# Substitutions in a minibinder against thymidylate kinase

The target is thymidylate kinase from Verrucomicrobiales.

Target sequence: MSNDSKGKLIVIEGIDGTGKSTQARMLAEQLRSQGLQVKQSFEPTNGPWGSKLRASATSGRLSIEEELELFLKDRRQHVDELIQPTISSGGIVILDRYYFSTMAYQGARGIDPLEIRQANESFAPQPDLLLILDLPVDLALERVGVRDGQANEFEQRDSLQFCRDLFLSLQDEPFAKLVDASRDIDEVHRQIMENVTV

Starting binder sequence: MKKKKRSKELEKKIEERVKIVSKFLGLIEARFDAIVQEAVKKLRKKYGKKYNSEEIVKLFDFQDEFTKLLGILRYELFEKIEKEAEEEEQ

Here is the predicted structure of the unmutated complex.
């Protein structure tokens, strides 16, 4: 009856509109109700580098190279200060987006996703469980309320399709589990709980 | 001001001011999170424990957006702190 089990990193990925943050909260509530130590977090964080990424997103002032550098700095601090200490103490981290998001979104802009992965995995622990919340792009766009008549609508669709395909390509990883996010919220949560072993 | 990079004294001043702002923003976020939790509890009591209504999802969406806006505000305030501290130096 030892409770000195190692901590776990559970990552939730998917394009916008899949309900990642809602599902992360529901998972955290469920695991905490079982008496587990759970920390929820997200990337980019509200640390100095992640906050700069968010502030710059509306201004468009960063080159792709500057964005990648900031993602790496933000993630390294996140790993050092929250993720690794929590896991080492036997806790569970539930993480809304991780370096797979960087592979997907910066990959859609022409950066080689494998190079992104290699740079991140030099310091960032692989998750024990990657939950891929999957949703067709058109349904995802409906859920986020993309406005009709936007000139860049087709570019947004193509970019999101690239990201979806990148996330789906990860389903063959031994730590990855695919979740059908087209179902209602309680059904998606049930799928997630079927894959979580603590 | 024609001094070289930041002196140790200037950096310490900036760090102290940044810590105060960060603590204050953290308290605001905690209070907002508690308000959201109370609202969710009331809605779940109204609709039943297993029901996650569209209203509850929207509250979670607002909580997420508020958290991200606090991050942007933190960045803007840190920039202002650095600028003001540098202007205070001769």
């Amino acid at each position: 009856m030892s409770n000195d089990s190692k901590g776990k990193l559970i990552v939730i990925e998917g394009i916008d509109g899949t309900g990642k943050s809602t599902q992360a909260r529901m998972l955290a509530e469920q695991l905490r109700s079982q008496g587990l130590q759970v920390k929820q977090s997200f990337e980019p964080t509200n640390g100095p580098w992640g906050s700069k990424l968010r502030a710059s997103a509306t201004s468009g002032r960063l080159s792709i190279e500057e964005e990648l550098e900031l993602f790496l700095k933000d993630r390294r601090q996140h790993v050092d200060e929250l993720i690794q200490p929590t896991i080492s103490s036997g806790g569970i981290v539930i993480l809304d987006r991780y370096y797979f998001s960087t592979m997907a979104y910066q990959g859609a802009r022409g950066i080689d996703p494998l190079e992104i992965r290699q740079a991140n995995e030099s310091f960032a622990p692989q998750p024990d469980l990657l939950l891929i919340l999957d949703l067709p792009v058109d349904l995802a766009l409906e859920r986020v309320g993309v406005r009709d008549g936007q000139a860049n609508e087709f570019e947004q669709r193509d970019s999101l399709q690239f990201c979806r395909d990148l996330f789906l390509s990860l389903q063959d990883e031994p730590f990855a589990k695919l979740v059908d996010a087209s179902r209602d919220i309680d059904e998606v949560h049930r799928q997630i709980m079927e894959n979580v072993t603590v | 001001m024609k001094k070289k990079k930041r002196s140790k004294e200037l950096e310490k001043k900036i760090e102290e001011r940044v810590k105060i702002v960060s603590k204050f923003l953290g308290l605001i976020e905690a209070r907002f999170d508690a308000i959201v939790q109370e609202a969710v509890k009331k809605l779940r009591k109204k609709y039943g424990k297993k029901y996650n209504s569209e209203e509850i999802v929207k509250l979670f969406d607002f909580q997420d957006e508020f958290t991200k806006l606090l991050g942007i505000l933190r960045y803007e305030l840190f920039e202002k702190i650095e600028k003001e501290a540098e202007e205070e130096e001769q």

Every structure and binding outcome here is computed; nothing is measured.

## Serine 22 to aspartate, tyrosine 51 to lysine

This mutant, compared with the starting design, is predicted to enhance affinity. Binder Tyr51 only grazes target Asp186, and neither Lys51 nor either residue at position 22 makes a lasting contact. Binder Gln63 and Asp64 even lose their bonds to target Arg25, so the contacts do not explain the gain. The mutant becomes the current lead.

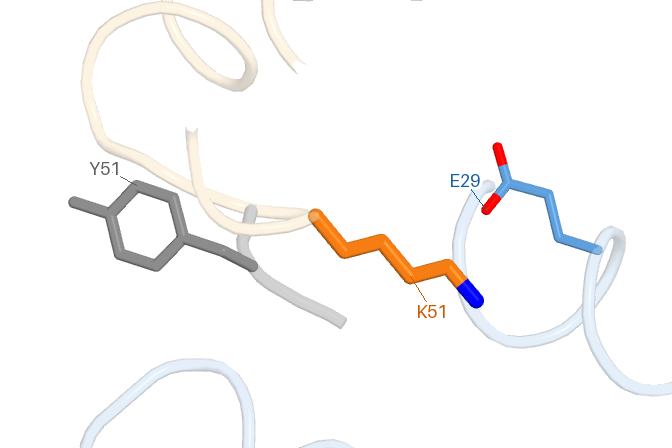
Tyrosine 51 to lysine near target Glu29, with the old binder overlaid on the new pose, the old side chain gray, the new orange and target residues blue. Only one of the repeated predictions is pictured each time, with dashes for its possible hydrogen bonds; the discussion ignores those that don't recur across predictions.

## Glycine 71 to leucine, tyrosine 75 to aspartate

Should the binder carry these substitutions, its predicted affinity falls sharply. In the current lead, Gly71 lies against target Ser51, and Tyr75 covers target Ser51, Lys52 and Ala55. The mutant cannot be placed reliably. Leucine may crowd a close approach, or aspartate may be a poor replacement for the ring's broad surface.

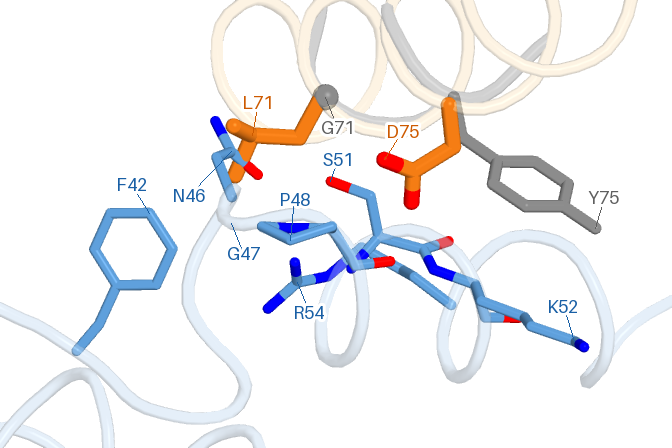
Glycine 71 to leucine and tyrosine 75 to aspartate, overlaid on the earlier pose near target Asn46, Ser51 and Lys52.

## Phenylalanine 60 to methionine, aspartate 61 to histidine

The computed verdict on this pair is a large loss. Binder Phe60 rests on target Arg25, while Asp61 skims target Ser21 and Thr22. No dependable pose emerges for the mutant. Losing a flat ring against arginine is a plausible cost, but the histidine could also be responsible.

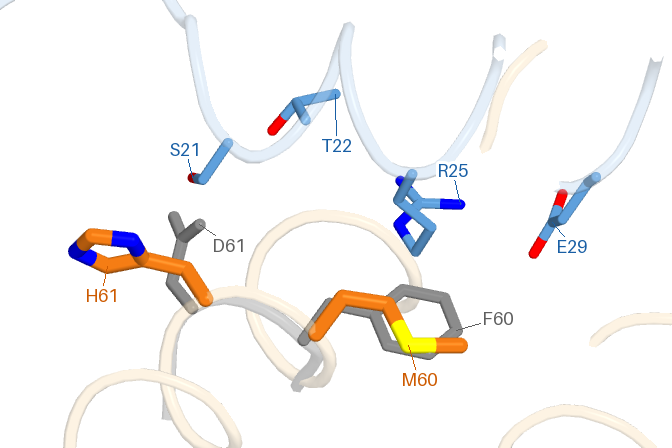
Phenylalanine 60 to methionine and aspartate 61 to histidine, overlaid on the earlier pose near target Ser21, Thr22 and Arg25.

## Asparagine 52 to glycine, alanine 85 to valine

This form is predicted to grip the target more tightly and becomes the current lead. Binder Asn52 hydrogen-bonds to target Arg25 and leans on Met26; Gly52 instead makes a backbone hydrogen bond to target Asp186. Binder Val57 settles on target Ile185, and binder Gln63 and Asp64 regain their bonds to Arg25. Glycine may free that arginine for other partners, although Val85, which like alanine makes no stable contact, could contribute indirectly.

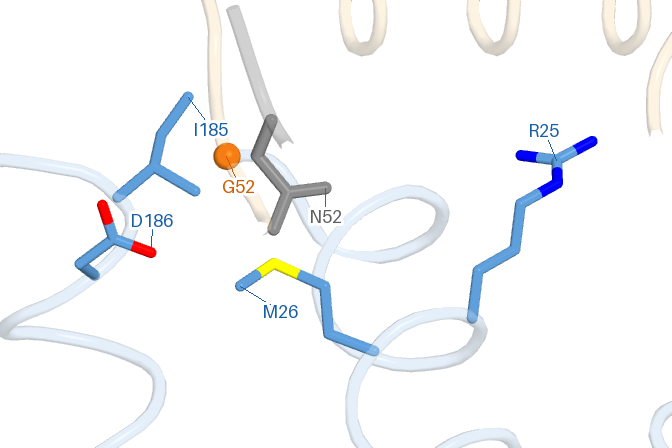
Asparagine 52 to glycine, with target Arg25, Met26, Ile185 and Asp186.

## Glycine 71 to tyrosine, arginine 74 to methionine

Against the current lead, this mutant loses on predicted affinity. Binder Tyr71 presses on target Asn46, which glycine only brushes, while Met74 gives up arginine's packing against target Gly47, Pro48 and Ser51. The binder shifts, breaking the salt bridge from its Arg44 to target Glu29. The bulky ring may be displacing the helix.

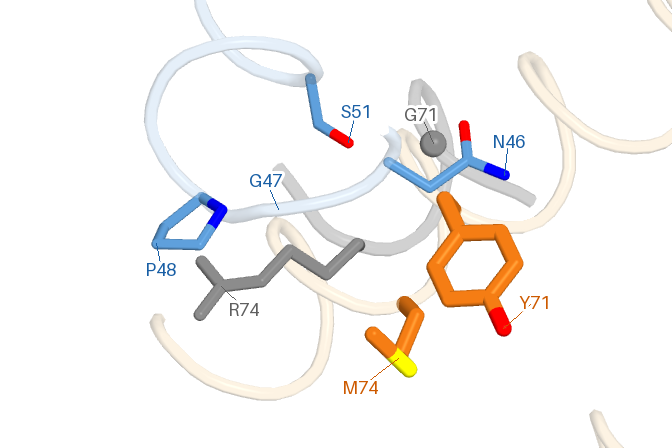
Glycine 71 to tyrosine and arginine 74 to methionine, with target Asn46, Gly47, Pro48 and Ser51.

## Lysine 68 to aspartate, tyrosine 75 to phenylalanine

This pair is predicted to roughly preserve affinity, and the current lead stands. Binder Asp68 turns lysine's glancing contact with target Arg54 into a salt bridge, without evident net benefit. Phe75 keeps tyrosine's contacts with target Ser51, Lys52 and Ala55, suggesting that the hydroxyl is dispensable.

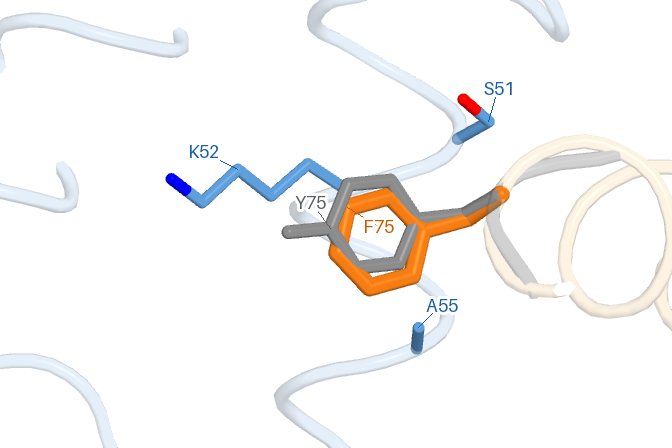
Tyrosine 75 to phenylalanine, with target Ser51, Lys52 and Ala55.

## Aspartate 64 to serine, glycine 71 to glutamine

Should the binder carry both substitutions, its affinity is expected to drop steeply. Binder Asp64 hydrogen-bonds to target Ser21 and pairs with the charge of Arg25; serine offers only a hydrogen bond to Arg25. Gln71 bonds to target Arg54 and the backbone of Pro44 and Thr45, but binder Thr67 loses its backbone hydrogen bond with target Asn46. The new bonds apparently fail to repay the disturbance.

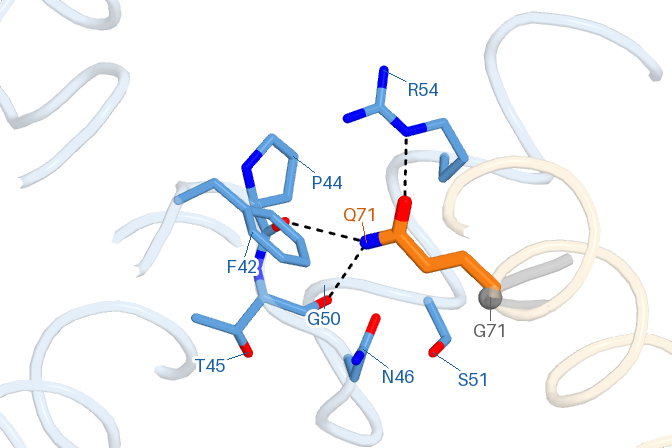
Glycine 71 to glutamine, with target Pro44, Thr45, Asn46 and Arg54.

## Threonine 67 to asparagine, arginine 74 to serine

The prediction for this pair is a gain, making it the current lead. Binder Asn67 retains threonine's contacts with target Phe42 and Asn46. The short Ser74 trades arginine's packing for a hydrogen bond to the Asn46 backbone. The pose shifts, bringing Val18 and Asp22 of the binder's first helix to target Pro48 and Gln77, respectively. This wider engagement may outweigh binder Ile72 leaving target Arg54.

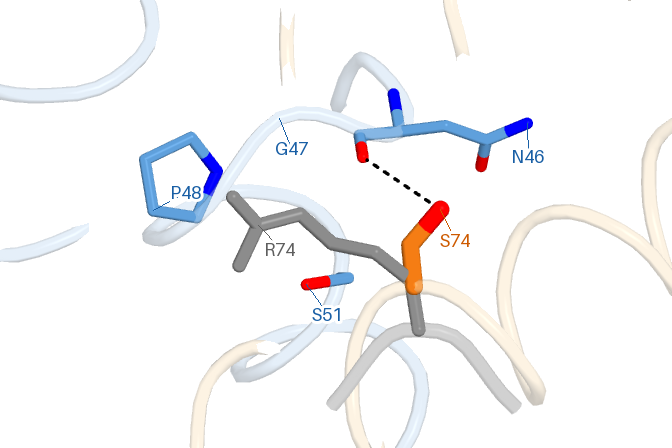
Arginine 74 to serine, with target Asn46, Gly47, Pro48 and Ser51.

## Aspartate 64 to lysine, phenylalanine 78 to leucine

As modelled, this form holds the target far less tightly. Binder Lys64 loses aspartate's bonds to target Ser21 and Arg25, Leu78 loses the ring's packing against target Gly47 and Pro48, and the binder moves. Either substitution could be responsible, though the smaller leucine plausibly falls short of a surface well suited to an aromatic ring.

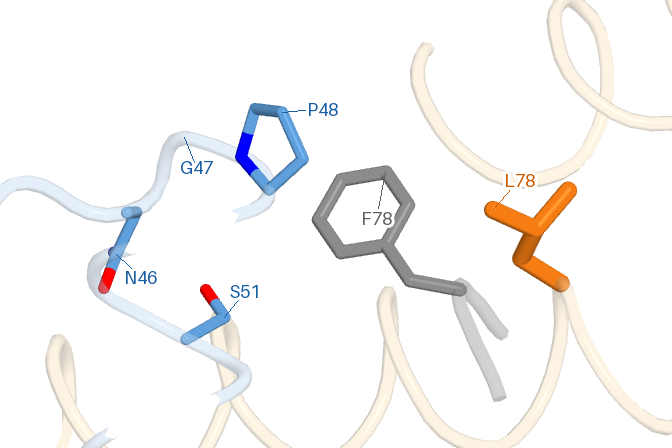
Phenylalanine 78 to leucine, with target Gly47 and Pro48.

## Aspartate 64 to asparagine, glycine 71 to asparagine

Against the current lead, this mutant loses on computed affinity. Binder Asn64 hydrogen-bonds to target Ser21 and Arg25 but, being neutral, forms no salt bridge. Asn71 bonds to target Asn46 and meets Ser51 and Arg54, while binder Glu29 and Asn67 lose their hydrogen bonds with Asn46. A side chain at 71 again seems to disturb its neighbours.

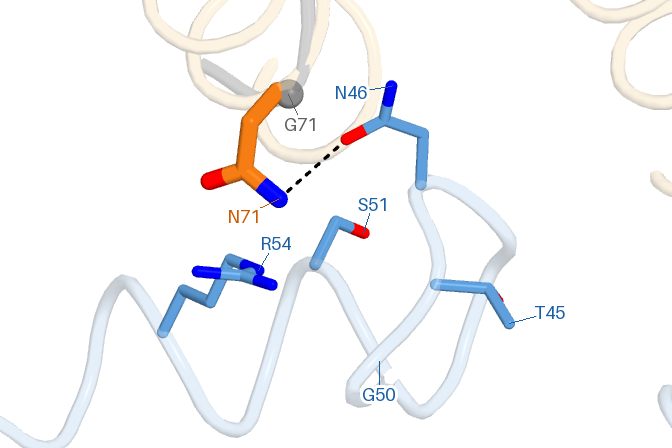
Glycine 71 to asparagine, with target Asn46, Ser51 and Arg54.

## Phenylalanine 60 to tyrosine, aspartate 64 to arginine

These substitutions are predicted to leave affinity about unchanged and are not kept. Binder Tyr60 leaves target Thr22 but stays on Arg25, while Arg64 replaces aspartate's bonds with faint contact at target Ser21 and Thr22. Binder Lys51 now reaches target Glu29, Gln30 and His189, perhaps compensating. An acid at 64 therefore does not appear indispensable.

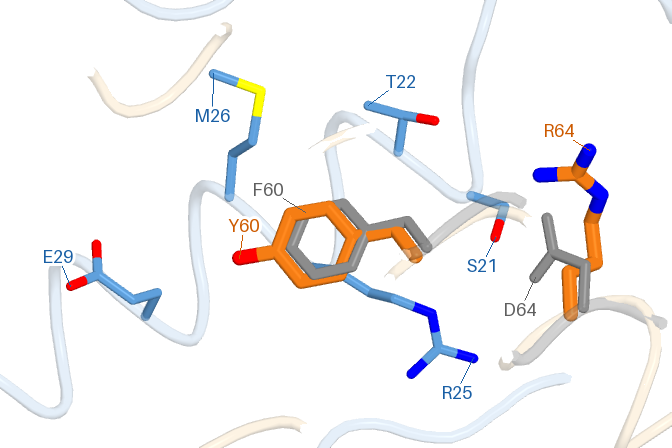
Phenylalanine 60 to tyrosine and aspartate 64 to arginine, with target Ser21, Thr22 and Arg25.

## Leucine 70 to tyrosine, tyrosine 75 to valine

With this pair in place, modelled affinity falls a long way. Binder Tyr70 meets target Asn46 more fully than leucine does, while Val75 keeps target Ser51 and Ala55 but misses Lys52. Elsewhere, contacts rearrange, and binder Asp33 loses its salt bridge to target Arg32. Valine may cover too little surface, or Tyr70 may unsettle the fit.

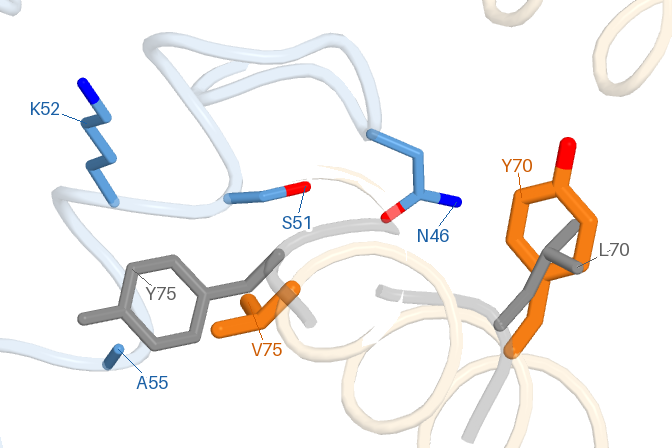
Leucine 70 to tyrosine and tyrosine 75 to valine, with target Asn46, Ser51, Lys52 and Ala55.

## Glycine 26 to lysine, serine 53 to threonine

The computed result for this mutant is a gain, and it becomes the current lead. Binder Thr53 keeps serine's hydrogen bond to target Asp186 and adds packing there, presumably through its methyl group. Lys26 lightly touches target Gly47 and Gln77, where glycine has no lasting contact, and may also steady the first helix. Their contributions cannot be separated.

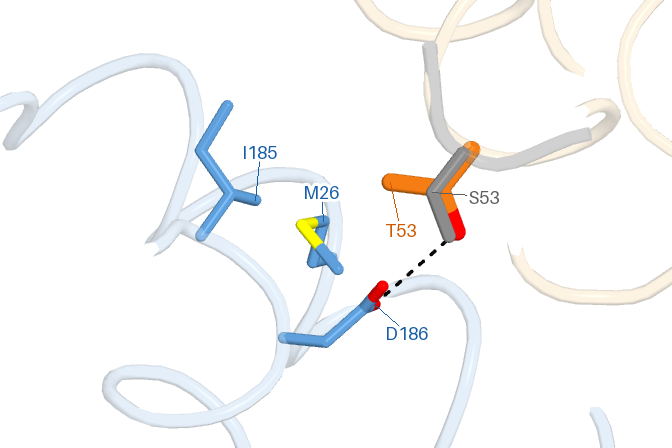
Serine 53 to threonine, with target Met26, Ile185 and Asp186.

## Glutamate 29 to aspartate, tyrosine 75 to phenylalanine

This form is expected to grip about as tightly as the current lead, which stays. Binder Glu29 reaches target Phe42 and Asn46; the shorter aspartate does not, apparently at little cost. Phe75 again reproduces tyrosine's packing.

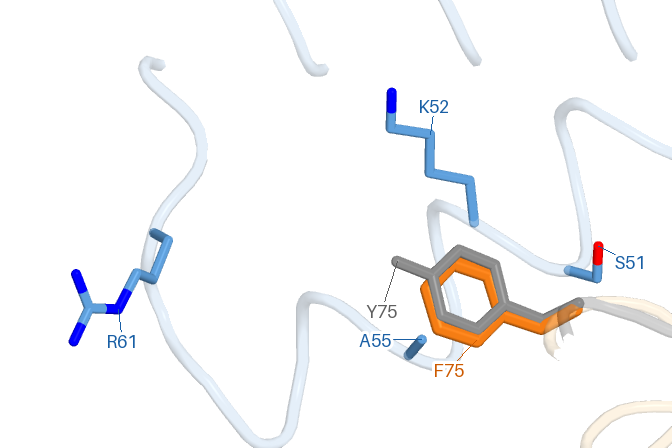
Tyrosine 75 to phenylalanine, with target Ser51, Lys52, Ala55 and Arg61.

## Valine 18 to phenylalanine, valine 40 to arginine

Against the current lead, this mutant loses heavily on predicted affinity. Binder Phe18 stays on target Pro48, and Arg40 adds a salt bridge to valine's packing against target Glu29. However, the binder's own Glu29 leaves target Phe42 and Asn46, and its Thr53 loses the hydrogen bond to target Asp186. Larger side chains may strain the overall fit, though the contacts hardly explain so large a loss.

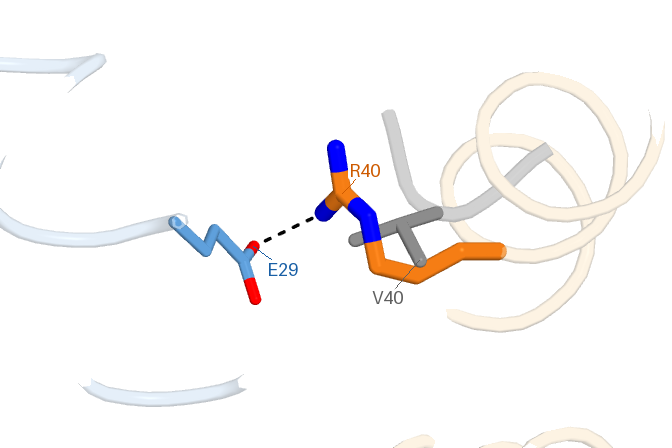
Valine 40 to arginine, with target Glu29.

## What the target wants from a binder

The best design, predicted to bind far better than the start, carries the new residues Asp22, Lys26, Lys51, Gly52, Thr53, Asn67, Ser74 and Val85.

Final sequence: MKKKKRSKELEKKIEERVKIVDKFLKLIEARFDAIVQEAVKKLRKKYGKKKGTEEIVKLFDFQDEFNKLLGILSYELFEKIEKEVEEEEQ

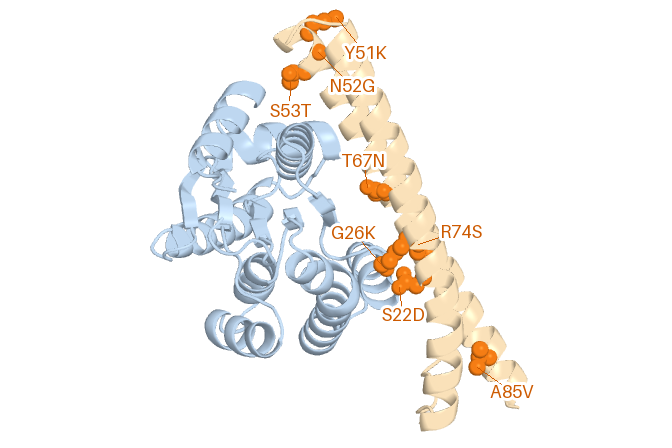
The final complex, with the target pale blue, the binder pale orange and side chains that differ from the start as orange spheres.

The predictions favor aromatic rings along the binder's second helix: position 60 against target Arg25, 75 over target Ser51, Lys52 and Ala55, and 78 on target Gly47 and Pro48. Phenylalanine and tyrosine both appear acceptable at 60 and 75. Compact polar residues supply hydrogen bonds, with binder Thr53 at target Asp186 and Asn67 at target Asn46. Binder Gln63 and Asp64 engage target Arg25, although Asp64 is replaceable in one setting.

On the first helix, the favored design sets Val18 against target Pro48 and Val40 against target Glu29. It also matches charges, pairing binder Asp33 with target Arg32 and binder Arg44 with target Glu29.

The predictions disfavor mutants that replace binder Gly71, remove a ring at 60, 75 or 78, or enlarge 18 and 40 together. Because the substitutions come in pairs, these preferences remain inferences, but they suggest that a new contact is worth little if it unseats those already in place.